# Redesigning a minibinder against a DRTGG domain-containing protein

The target was a DRTGG domain-containing protein from a Desulfobacteraceae bacterium.

Target sequence: MISLCPLCLCGEYRKQSITMKLEEIKNILQCEVLTPEMDLSLEVNTVLASDGMSEILAFHSPGALMITGLTNIQSVRTADIADVRAIVYIRDKRPHEKTVDLARQKKIPVLATSLGMFDVCGLLREKGLKGAM

Starting minibinder: MSAEEIIEYFYELMERYGKISERSRLIAKYFLLLLEDILADDGLSDEELKEELEELLEMFLEEASDDPEFAEFLAEQ

In silico complex, binder last:
């Protein structure tokens, strides 16, 4: 009989966190996909929600979903440096095409929702995603 | 300002801002990472480079506008 694995105290089990596919995120948040050629089967494990790019970089959470209202091109550079998996722009804000082009180049899926920051975070939290901050 | 002048100004700004506190030092570090990523992007035309540099500077000033230490820093300009 195997009792509790001795390694259960390491970081191996993530029973307090879940992952979620971008396709599920799209449906929950009713997103428009700005990079429709990209694979939405990719998974995210945490949420980084901020309009402050220095905060995103400080918390550096690989595989996170970045939620922001800042649509300038530096949001994509920030996401790349912080190793985020995907970006959701809120409040129907649409980045310029050059910003979306950089996201394609960096292989970062980009979505947009009409929801505001509180509603986005609340819906994702209800589904079990946790904040990285 | 030319792209080169913006770059020099941005480095000077980050050096001075980064000396105010530990928090400002970290913020300056992260904005310098963004600057370096822009400068490493071989795909930018000269016009695009200047646009991104101007945008980065504007973003820093806007993000730091609510920082009491930054307000004191700006008042000393």
């Amino acid at each position: 009989m195997i009792s509790l694995c001795p390694l259960c105290l390491c970081g191996e089990y993530r029973k307090q966190s879940i992952t979620m596919k971008l396709e599920e995120i799209k449906n929950i948040l009713q997103c428009e996909v700005l990079t429709p050629e990209m694979d939405l089967s990719l998974e995210v494990n945490t949420v980084l929600a901020s309009d402050g790019m220095s905060e995103i970089l400080a918390f550096h959470s690989p595989g996170a979903l970045m939620i922001t209202g800042l649509t300038n091109i530096q949001s994509v550079r920030t996401a790349d440096i912080a190793d985020v998996r995907a970006i959701v722009y809120i409040r129907d804000k649409r980045p310029h095409e050059k910003t979306v082009d950089l996201a394609r180049q960096k292989k970062i899926p980009v979505l947009a929702t009409s929801l505001g920051m509180f509603d986005v975070c609340g819906l994702l939290r209800e589904k079990g995603l946790k904040g990285a901050m | 300002m030319s792209a080169e002048e913006i770059i020099e100004y941005f480095y000077e700004l980050m050096e001075r801002y980064g000396k105010i506190s530990e928090r400002s030092r970290l913020i300056a570090k992260y904005f310098l990472l963004l600057l370096e990523d822009i400068l490493a992007d071989d795909g930018l035309s000269d016009e695009e480079l200047k646009e991104e540099l101007e945008e980065l500077l504007e973003m820093f000033l806007e993000e730091a506008s609510d920082d009491p230490e930054f307000a004191e820093f700006l008042a000393e300009q």

Every structure and every shift in binding described here was predicted by computer, and none was measured at the bench.

## Trial 1

We began with p.Ile38Tyr, p.Leu44His and p.Glu48Gly. In the binder's second helix, Ile38 lay against target Gln74 and Arg77. Loop residue Leu44 grazed target Arg77, and Glu48, in the third helix, grazed target Lys98.

The design ranked far lower and was dropped. The binder adopted a different pose, with none of the new residues in lasting contact. Tyrosine may have been too bulky, or glycine may have loosened the helix.

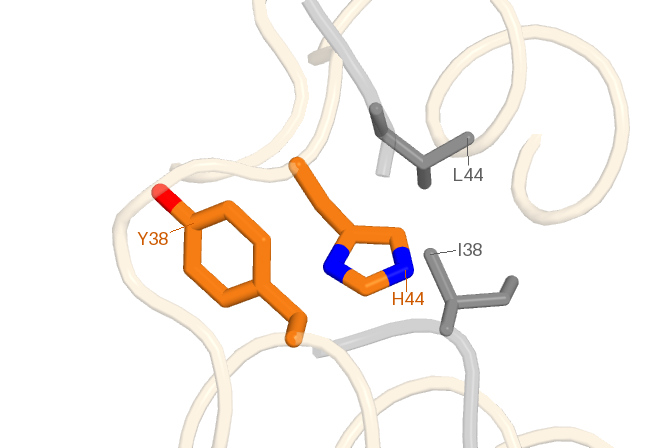
Changes p.Ile38Tyr and p.Leu44His, with the old binder overlaid on the new pose; close-ups show old side chains gray, new ones orange and target residues blue, though none was near enough here. Each close-up shows one of several predicted models, with close polar atoms joined by dashes; only those that persist from model to model count as bonds in the text.

## Trial 2

Next came p.Ile27Val, p.Tyr30Gly and p.Leu61Lys. Along the binder's second helix, Ile27 met target Ser54, and Tyr30 covered target Leu57 and Ala58. Leu61, in the third helix, had no regular partner.

This combination was predicted to boost binding and became the best design so far. Val27 still met target Ser54, Gly30 only brushed target Leu57, and Lys61 stayed off the interface. Binder Glu51 lost its salt bridge to target Lys98. Smaller side chains may have let the helix settle more comfortably, though no change was tested alone.

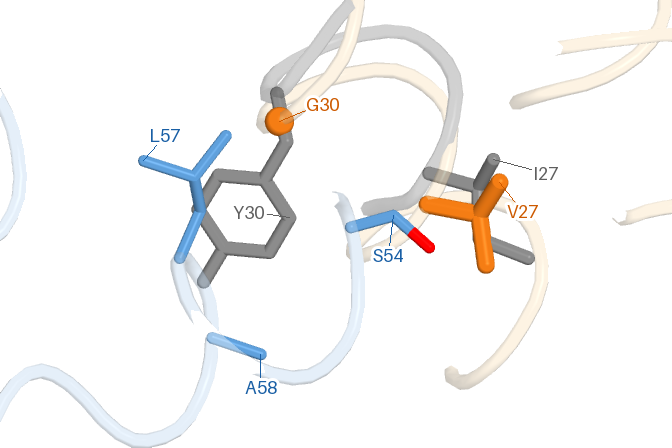
Changes p.Tyr30Gly and p.Ile27Val beside target Ser54, Leu57 and Ala58.

## Trial 3

We then had p.Gly30Val, p.Phe31Glu and p.Asp41Gln. Binder Gly30 skimmed target Leu57, neighbouring Phe31 rested on target Ser54, and loop residue Asp41 formed a salt bridge with target Arg77.

Affinity was expected to fall sharply, so the changes were discarded. The binder could not be placed reliably. Trading an aromatic ring for a charge, while removing a charge that complemented arginine, plausibly hurt both ends of the interface.

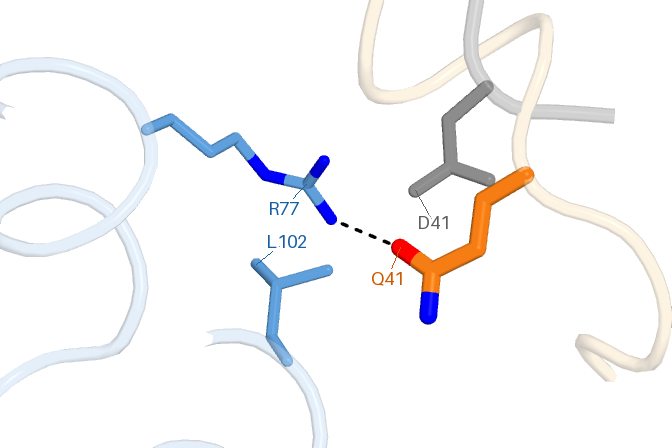
Change p.Asp41Gln with target Arg77 and Leu102.

## Trial 4

This trial combined p.Ile38Leu, p.Glu52Ile and p.Glu55Thr. Binder Ile38 touched target Gln74 and Arg77. From the third helix, Glu52 leaned on target Ile73, hydrogen-bonded to Gln74 and paired with Arg77. Binder Glu55 touched target Asn72 and hydrogen-bonded to Gln74.

The set was predicted to be very harmful and was not kept. No trustworthy complex emerged. Isoleucine cannot make glutamate's polar bonds and threonine has less reach, so the network around target Gln74 may have come apart.

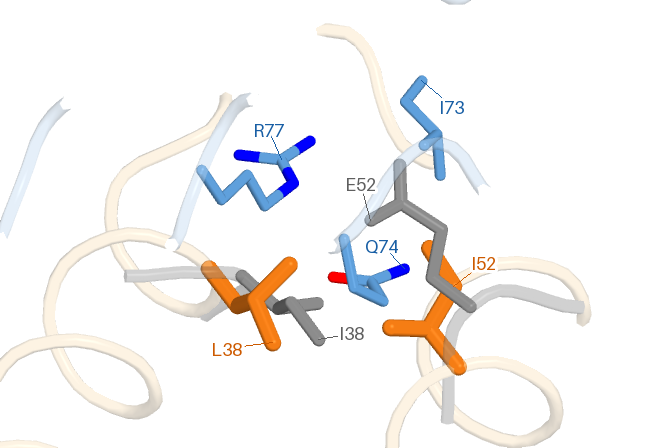
Changes p.Glu52Ile and p.Ile38Leu with target Ile73, Gln74 and Arg77.

## Trial 5

Here the changes were p.Leu34Phe, p.Glu52Tyr and p.Glu55Met. Binder Leu34, in the second helix, nestled among target Leu57, Arg77 and Thr78, while both glutamates hydrogen-bonded to target Gln74.

This variant ranked far below the best design so far, and its placement was uncertain. Both acidic groups were gone, and phenylalanine may have crowded the space that leucine filled.

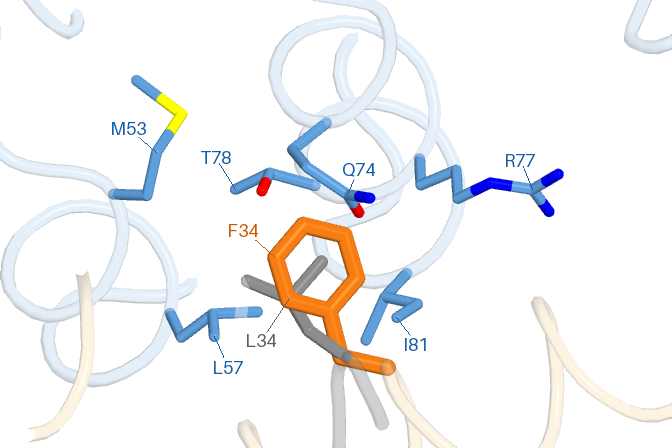
Change p.Leu34Phe among target Met53, Leu57, Gln74, Arg77, Thr78 and Ile81.

## Trial 6

Now consider p.Asp41Asn and p.Glu52Asp. Both original binder residues formed salt bridges with target Arg77, and Glu52 also reached target Ile73 and Gln74.

The pair was predicted to diminish binding greatly and was set aside. Asn41 had no persistent contact. Asp52 paired with target Arg77 and Lys98 but left Ile73 and Gln74, and binder Glu55 lost its hydrogen bond to Gln74 too. The inference was that glutamate's length, the charge at binder position 41, or both mattered.

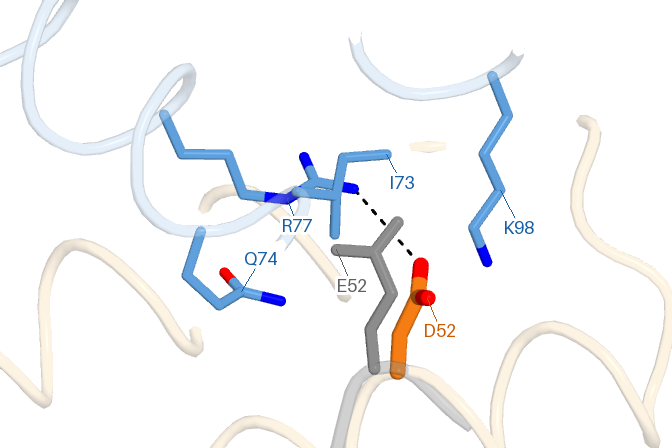
Change p.Glu52Asp with target Ile73, Gln74, Arg77 and Lys98.

## Trial 7

The next changes were p.Gly30Leu, p.Leu33Thr and p.Glu55Gln. In the binder, Gly30 lay just within reach of target Leu57, second-helix Leu33 touched target Ile81, and Glu55 engaged target Asn72 and Gln74.

They were expected to reduce affinity and were left behind. Yet Leu30 reached target Ser54, Leu57 and Ala58, Thr33 still touched Ile81, and Gln55 kept the hydrogen bond to Gln74. The contacts offered no clear explanation, although threonine is a poorer helix former and less hydrophobic than leucine.

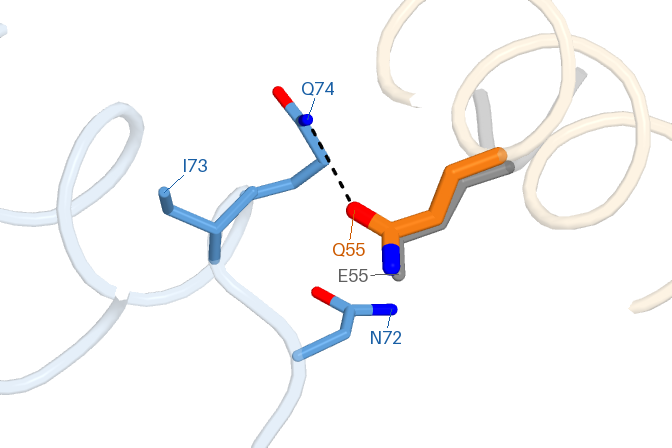
Change p.Glu55Gln beside target Asn72, Ile73 and Gln74.

## Trial 8

We turned to p.Phe31Tyr and p.Asp37Ala, both in the second helix. Binder Phe31 sat against target Ser54. Binder Asp37 paired with target Arg77 and touched Ile81, but also lay near the negatively charged target Asp80.

The design ranked higher and became the best design so far. Tyr31 stayed against target Ser54, while Ala37 only skimmed target Arg77 and Ile81. Binder Leu34 gained target Ile81, binder Leu56 gained Gln74, and binder Glu51 regained Lys98, although a few other contacts faded. Relief from repulsion by Asp80 may have outweighed the lost salt bridge, but the tyrosine could also have contributed.

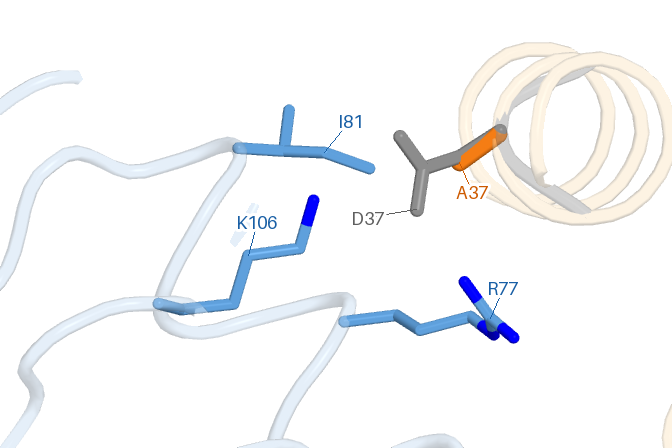
Change p.Asp37Ala with target Arg77, Ile81 and Lys106.

## Trial 9

Then came p.Val27Leu, p.Leu34Ala and p.Glu63Gln. Binder Val27 touched target Ser54, and third-helix Glu63 hydrogen-bonded to that serine. Binder Leu34 contacted target Leu57, Arg77, Thr78 and Ile81.

A steep drop in binding was predicted, and the variant was dropped. Leu27 and Gln63 preserved their links to target Ser54, but Ala34 lost all four partners and touched target Met53 instead. The missing hydrophobic bulk was the likeliest cause, though it was not isolated.

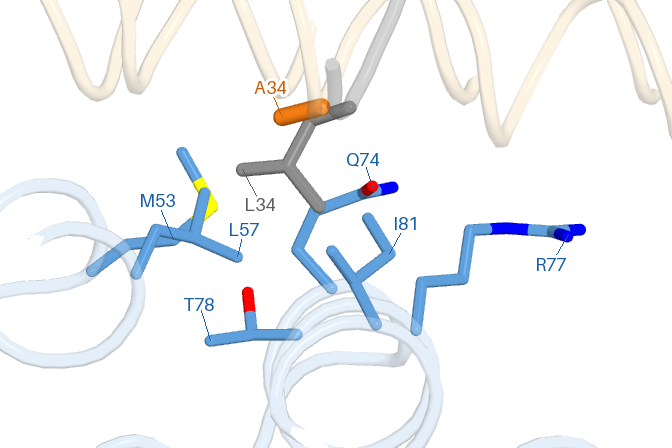
Change p.Leu34Ala among target Met53, Leu57, Gln74, Arg77, Thr78 and Ile81.

## Trial 10

This trial paired p.Phe10Leu with p.Glu55Gln. Phe10, in the binder's first helix, had no settled target contact. Binder Glu55 touched target Asn72 and hydrogen-bonded to Gln74.

The pair was predicted to be harmless, but without a gain it was not adopted. Leu10 remained off the interface, and Gln55 kept both partners. An amide apparently served as well as an acid here, which pointed toward the other two changes in trial 7.

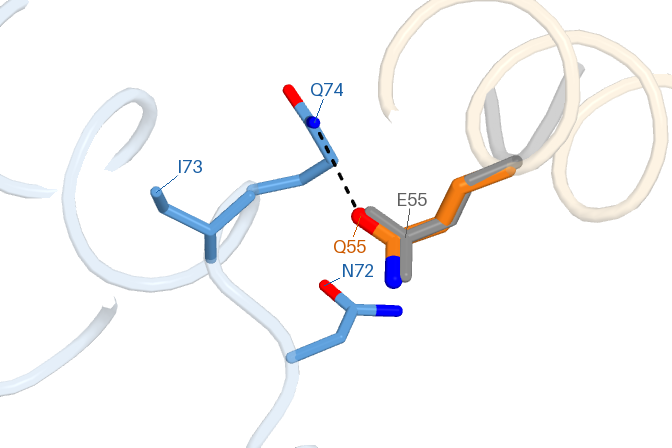
Change p.Glu55Gln with target Asn72, Ile73 and Gln74.

## Trial 11

Next were p.Leu44Arg, p.Glu51Asp and p.Glu52Leu. Binder Leu44 brushed target Arg77, Glu51 formed a salt bridge with target Lys98, and Glu52 engaged target Ile73, Gln74 and Arg77.

These were expected to reduce affinity substantially and were discarded. Arg44 brought a positive charge close to target Arg77, the shorter Asp51 lost Lys98, and Leu52 only grazed its three target neighbours. Two lost salt bridges and a new repulsion probably added up.

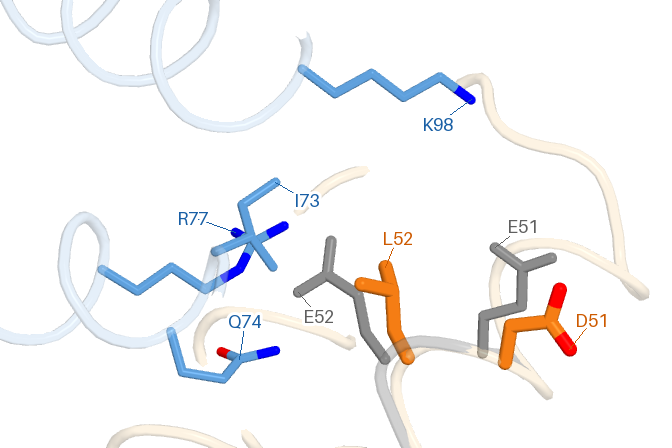
Changes p.Glu52Leu and p.Glu51Asp with target Ile73, Gln74, Arg77 and Lys98.

## Trial 12

We moved to p.Ile7Glu in the binder's first helix and p.Leu26Met in its second. Neither original residue consistently touched the target.

The ranking was essentially unchanged, so the best design so far stood. Glu7 stayed clear of the target, while Met26 reached target Ala58. That peripheral contact seemed to add little.

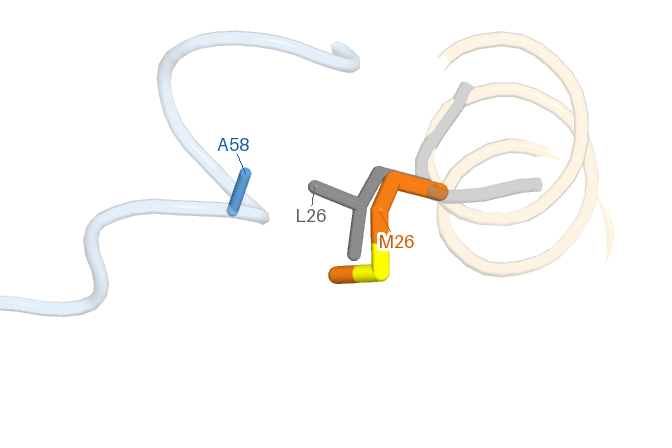
Change p.Leu26Met beside target Ala58.

## Trial 13

Both p.Glu55Ala and p.Met59Glu lay in the third helix. Binder Glu55 contacted target Asn72 and hydrogen-bonded to Gln74, and binder Met59 rested against that same glutamine.

The pair was predicted to be harmful and was not retained. Ala55 fell out of contact, and Glu59 hydrogen-bonded to target Asn72 instead of covering Gln74. Binder Tyr31 also lost target Ser54. The new bond apparently could not make up for the lost support around Gln74.

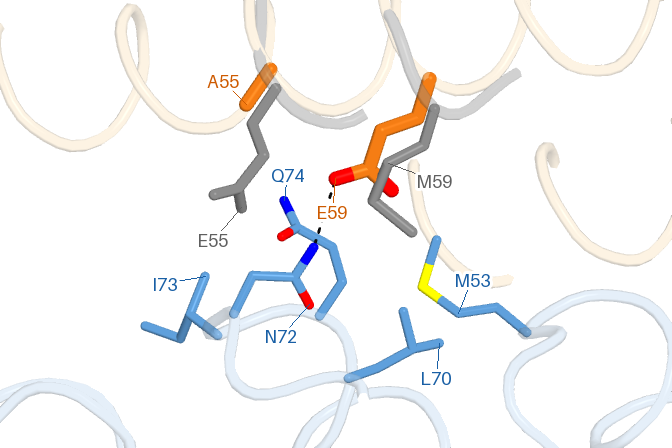
Changes p.Met59Glu and p.Glu55Ala with target Met53, Leu70, Asn72, Ile73 and Gln74.

## Trial 14

Here p.Leu39Val accompanied p.Glu55Gln. Leu39, in the binder's second helix, had no stable target partner, whereas Glu55 met target Asn72 and Gln74.

Predicted binding stayed about level, and neither change was carried forward. Val39 remained out of contact, Gln55 preserved the hydrogen bond to target Gln74, and binder Glu48 picked up a salt bridge with target Lys98. Again, position 55 seemed to need hydrogen bonding more than charge.

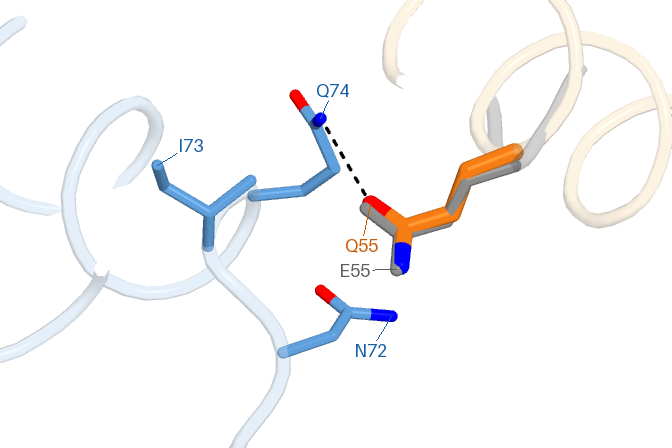
Change p.Glu55Gln near target Asn72, Ile73 and Gln74.

## Trial 15

This trial brought p.Tyr31Ser, p.Leu44Phe and p.Glu52Asp. Binder Tyr31 lay on target Ser54, Leu44 skimmed target Arg77, and Glu52 spanned target Ile73, Gln74 and Arg77.

The design ranked much lower and was set aside. Ser31 scarcely reached target Ser54, and Phe44 settled against target Ile73 and Lys98. Asp52 kept its polar bonds to target Gln74 and Arg77 but lost Ile73. Those bonds were evidently not enough, and the missing ring, the shorter acid or the bulkier loop could each have been responsible.

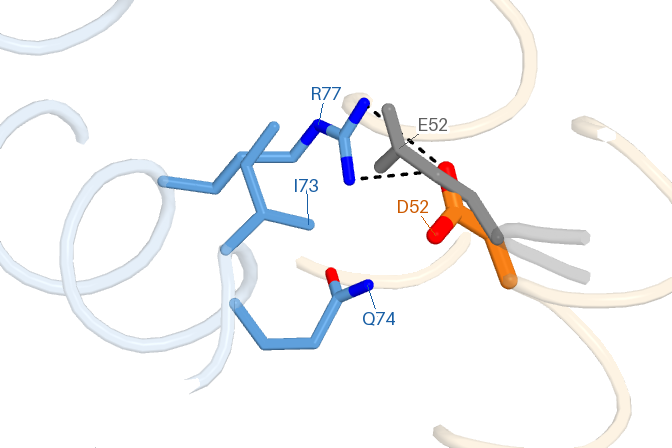
Change p.Glu52Asp with target Ile73, Gln74 and Arg77.

## Trial 16

We then had p.Leu56Phe and p.Glu63Ser in the third helix. Binder Leu56 leaned against target Gln74, and Glu63 hydrogen-bonded to target Ser54.

Together they were predicted to diminish binding severely and were dropped. Phe56 only brushed target Gln74, and Ser63 made no lasting contact. Binder Glu55 also lost its hydrogen bond to Gln74. Serine was probably too short, and the ring may have disturbed its neighbours.

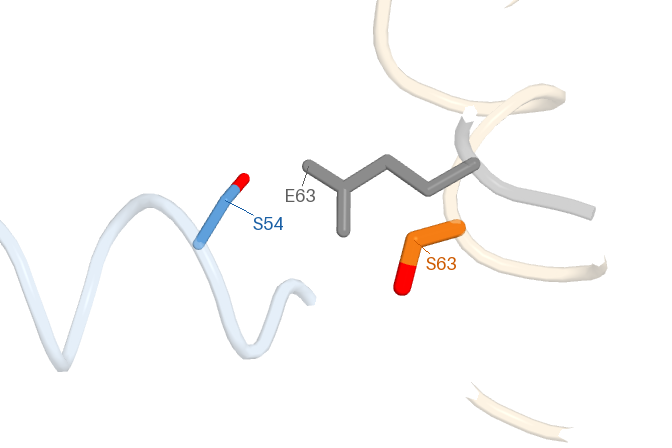
Change p.Glu63Ser with target Ser54.

## Trial 17

The changes p.Ile6Val and p.Gly18Ala fell in the binder's first helix, where neither original residue held a target contact.

They were predicted to be harmless but no better, and were not kept. The new residues also stayed away from the target, which probably explained the lack of effect.

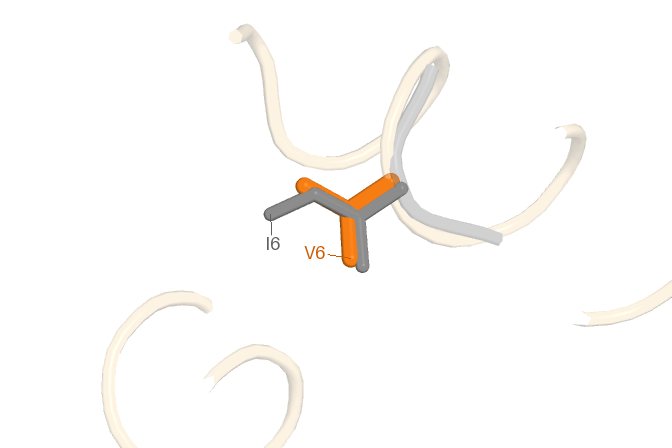
Change p.Ile6Val, with no target residue close enough to draw.

## What this target wants from a binder

The best design overall came from trial 8 and carried p.Ile27Val, p.Tyr30Gly, p.Phe31Tyr, p.Asp37Ala and p.Leu61Lys. It ranked higher than the start, with a confidently predicted interface.

Final sequence: MSAEEIIEYFYELMERYGKISERSRLVAKGYLLLLEAILADDGLSDEELKEELEELLEMFKEEASDDPEFAEFLAEQ

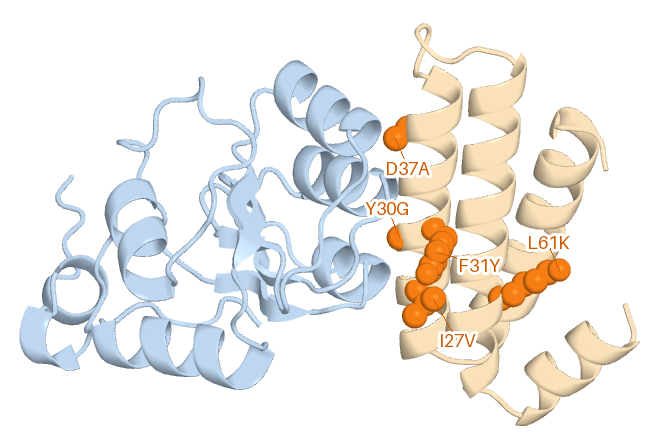
The final complex, with the target pale blue, the binder pale orange and side chains that differ from the start as orange spheres.

Because changes always came in groups, the preferences at single positions were inferences. The predictions favored a binder whose second helix offered medium-sized hydrophobic side chains: Leu34 among target Leu57, Arg77, Thr78 and Ile81, flanked by Leu33 and Ile38. They also favored a modest Val27 and an aromatic residue at binder position 31, both against target Ser54, with small residues at binder positions 30 and 37.

Around target Arg77, they favored acids at binder Asp41 and Glu52. Every design that replaced Glu52, even with aspartate, ranked far lower. Target Gln74 was best served by glutamate or glutamine at binder position 55, with Leu56 and Met59 alongside. Binder Glu63 supplied a hydrogen bond to target Ser54, and Glu51 a salt bridge to target Lys98.

The predictions argued against shrinking or enlarging binder Leu34, shortening the third helix's polar contacts, and putting an acid beside target Asp80 or a positive charge beside target Arg77. Extra contacts alone did not bring better predicted binding.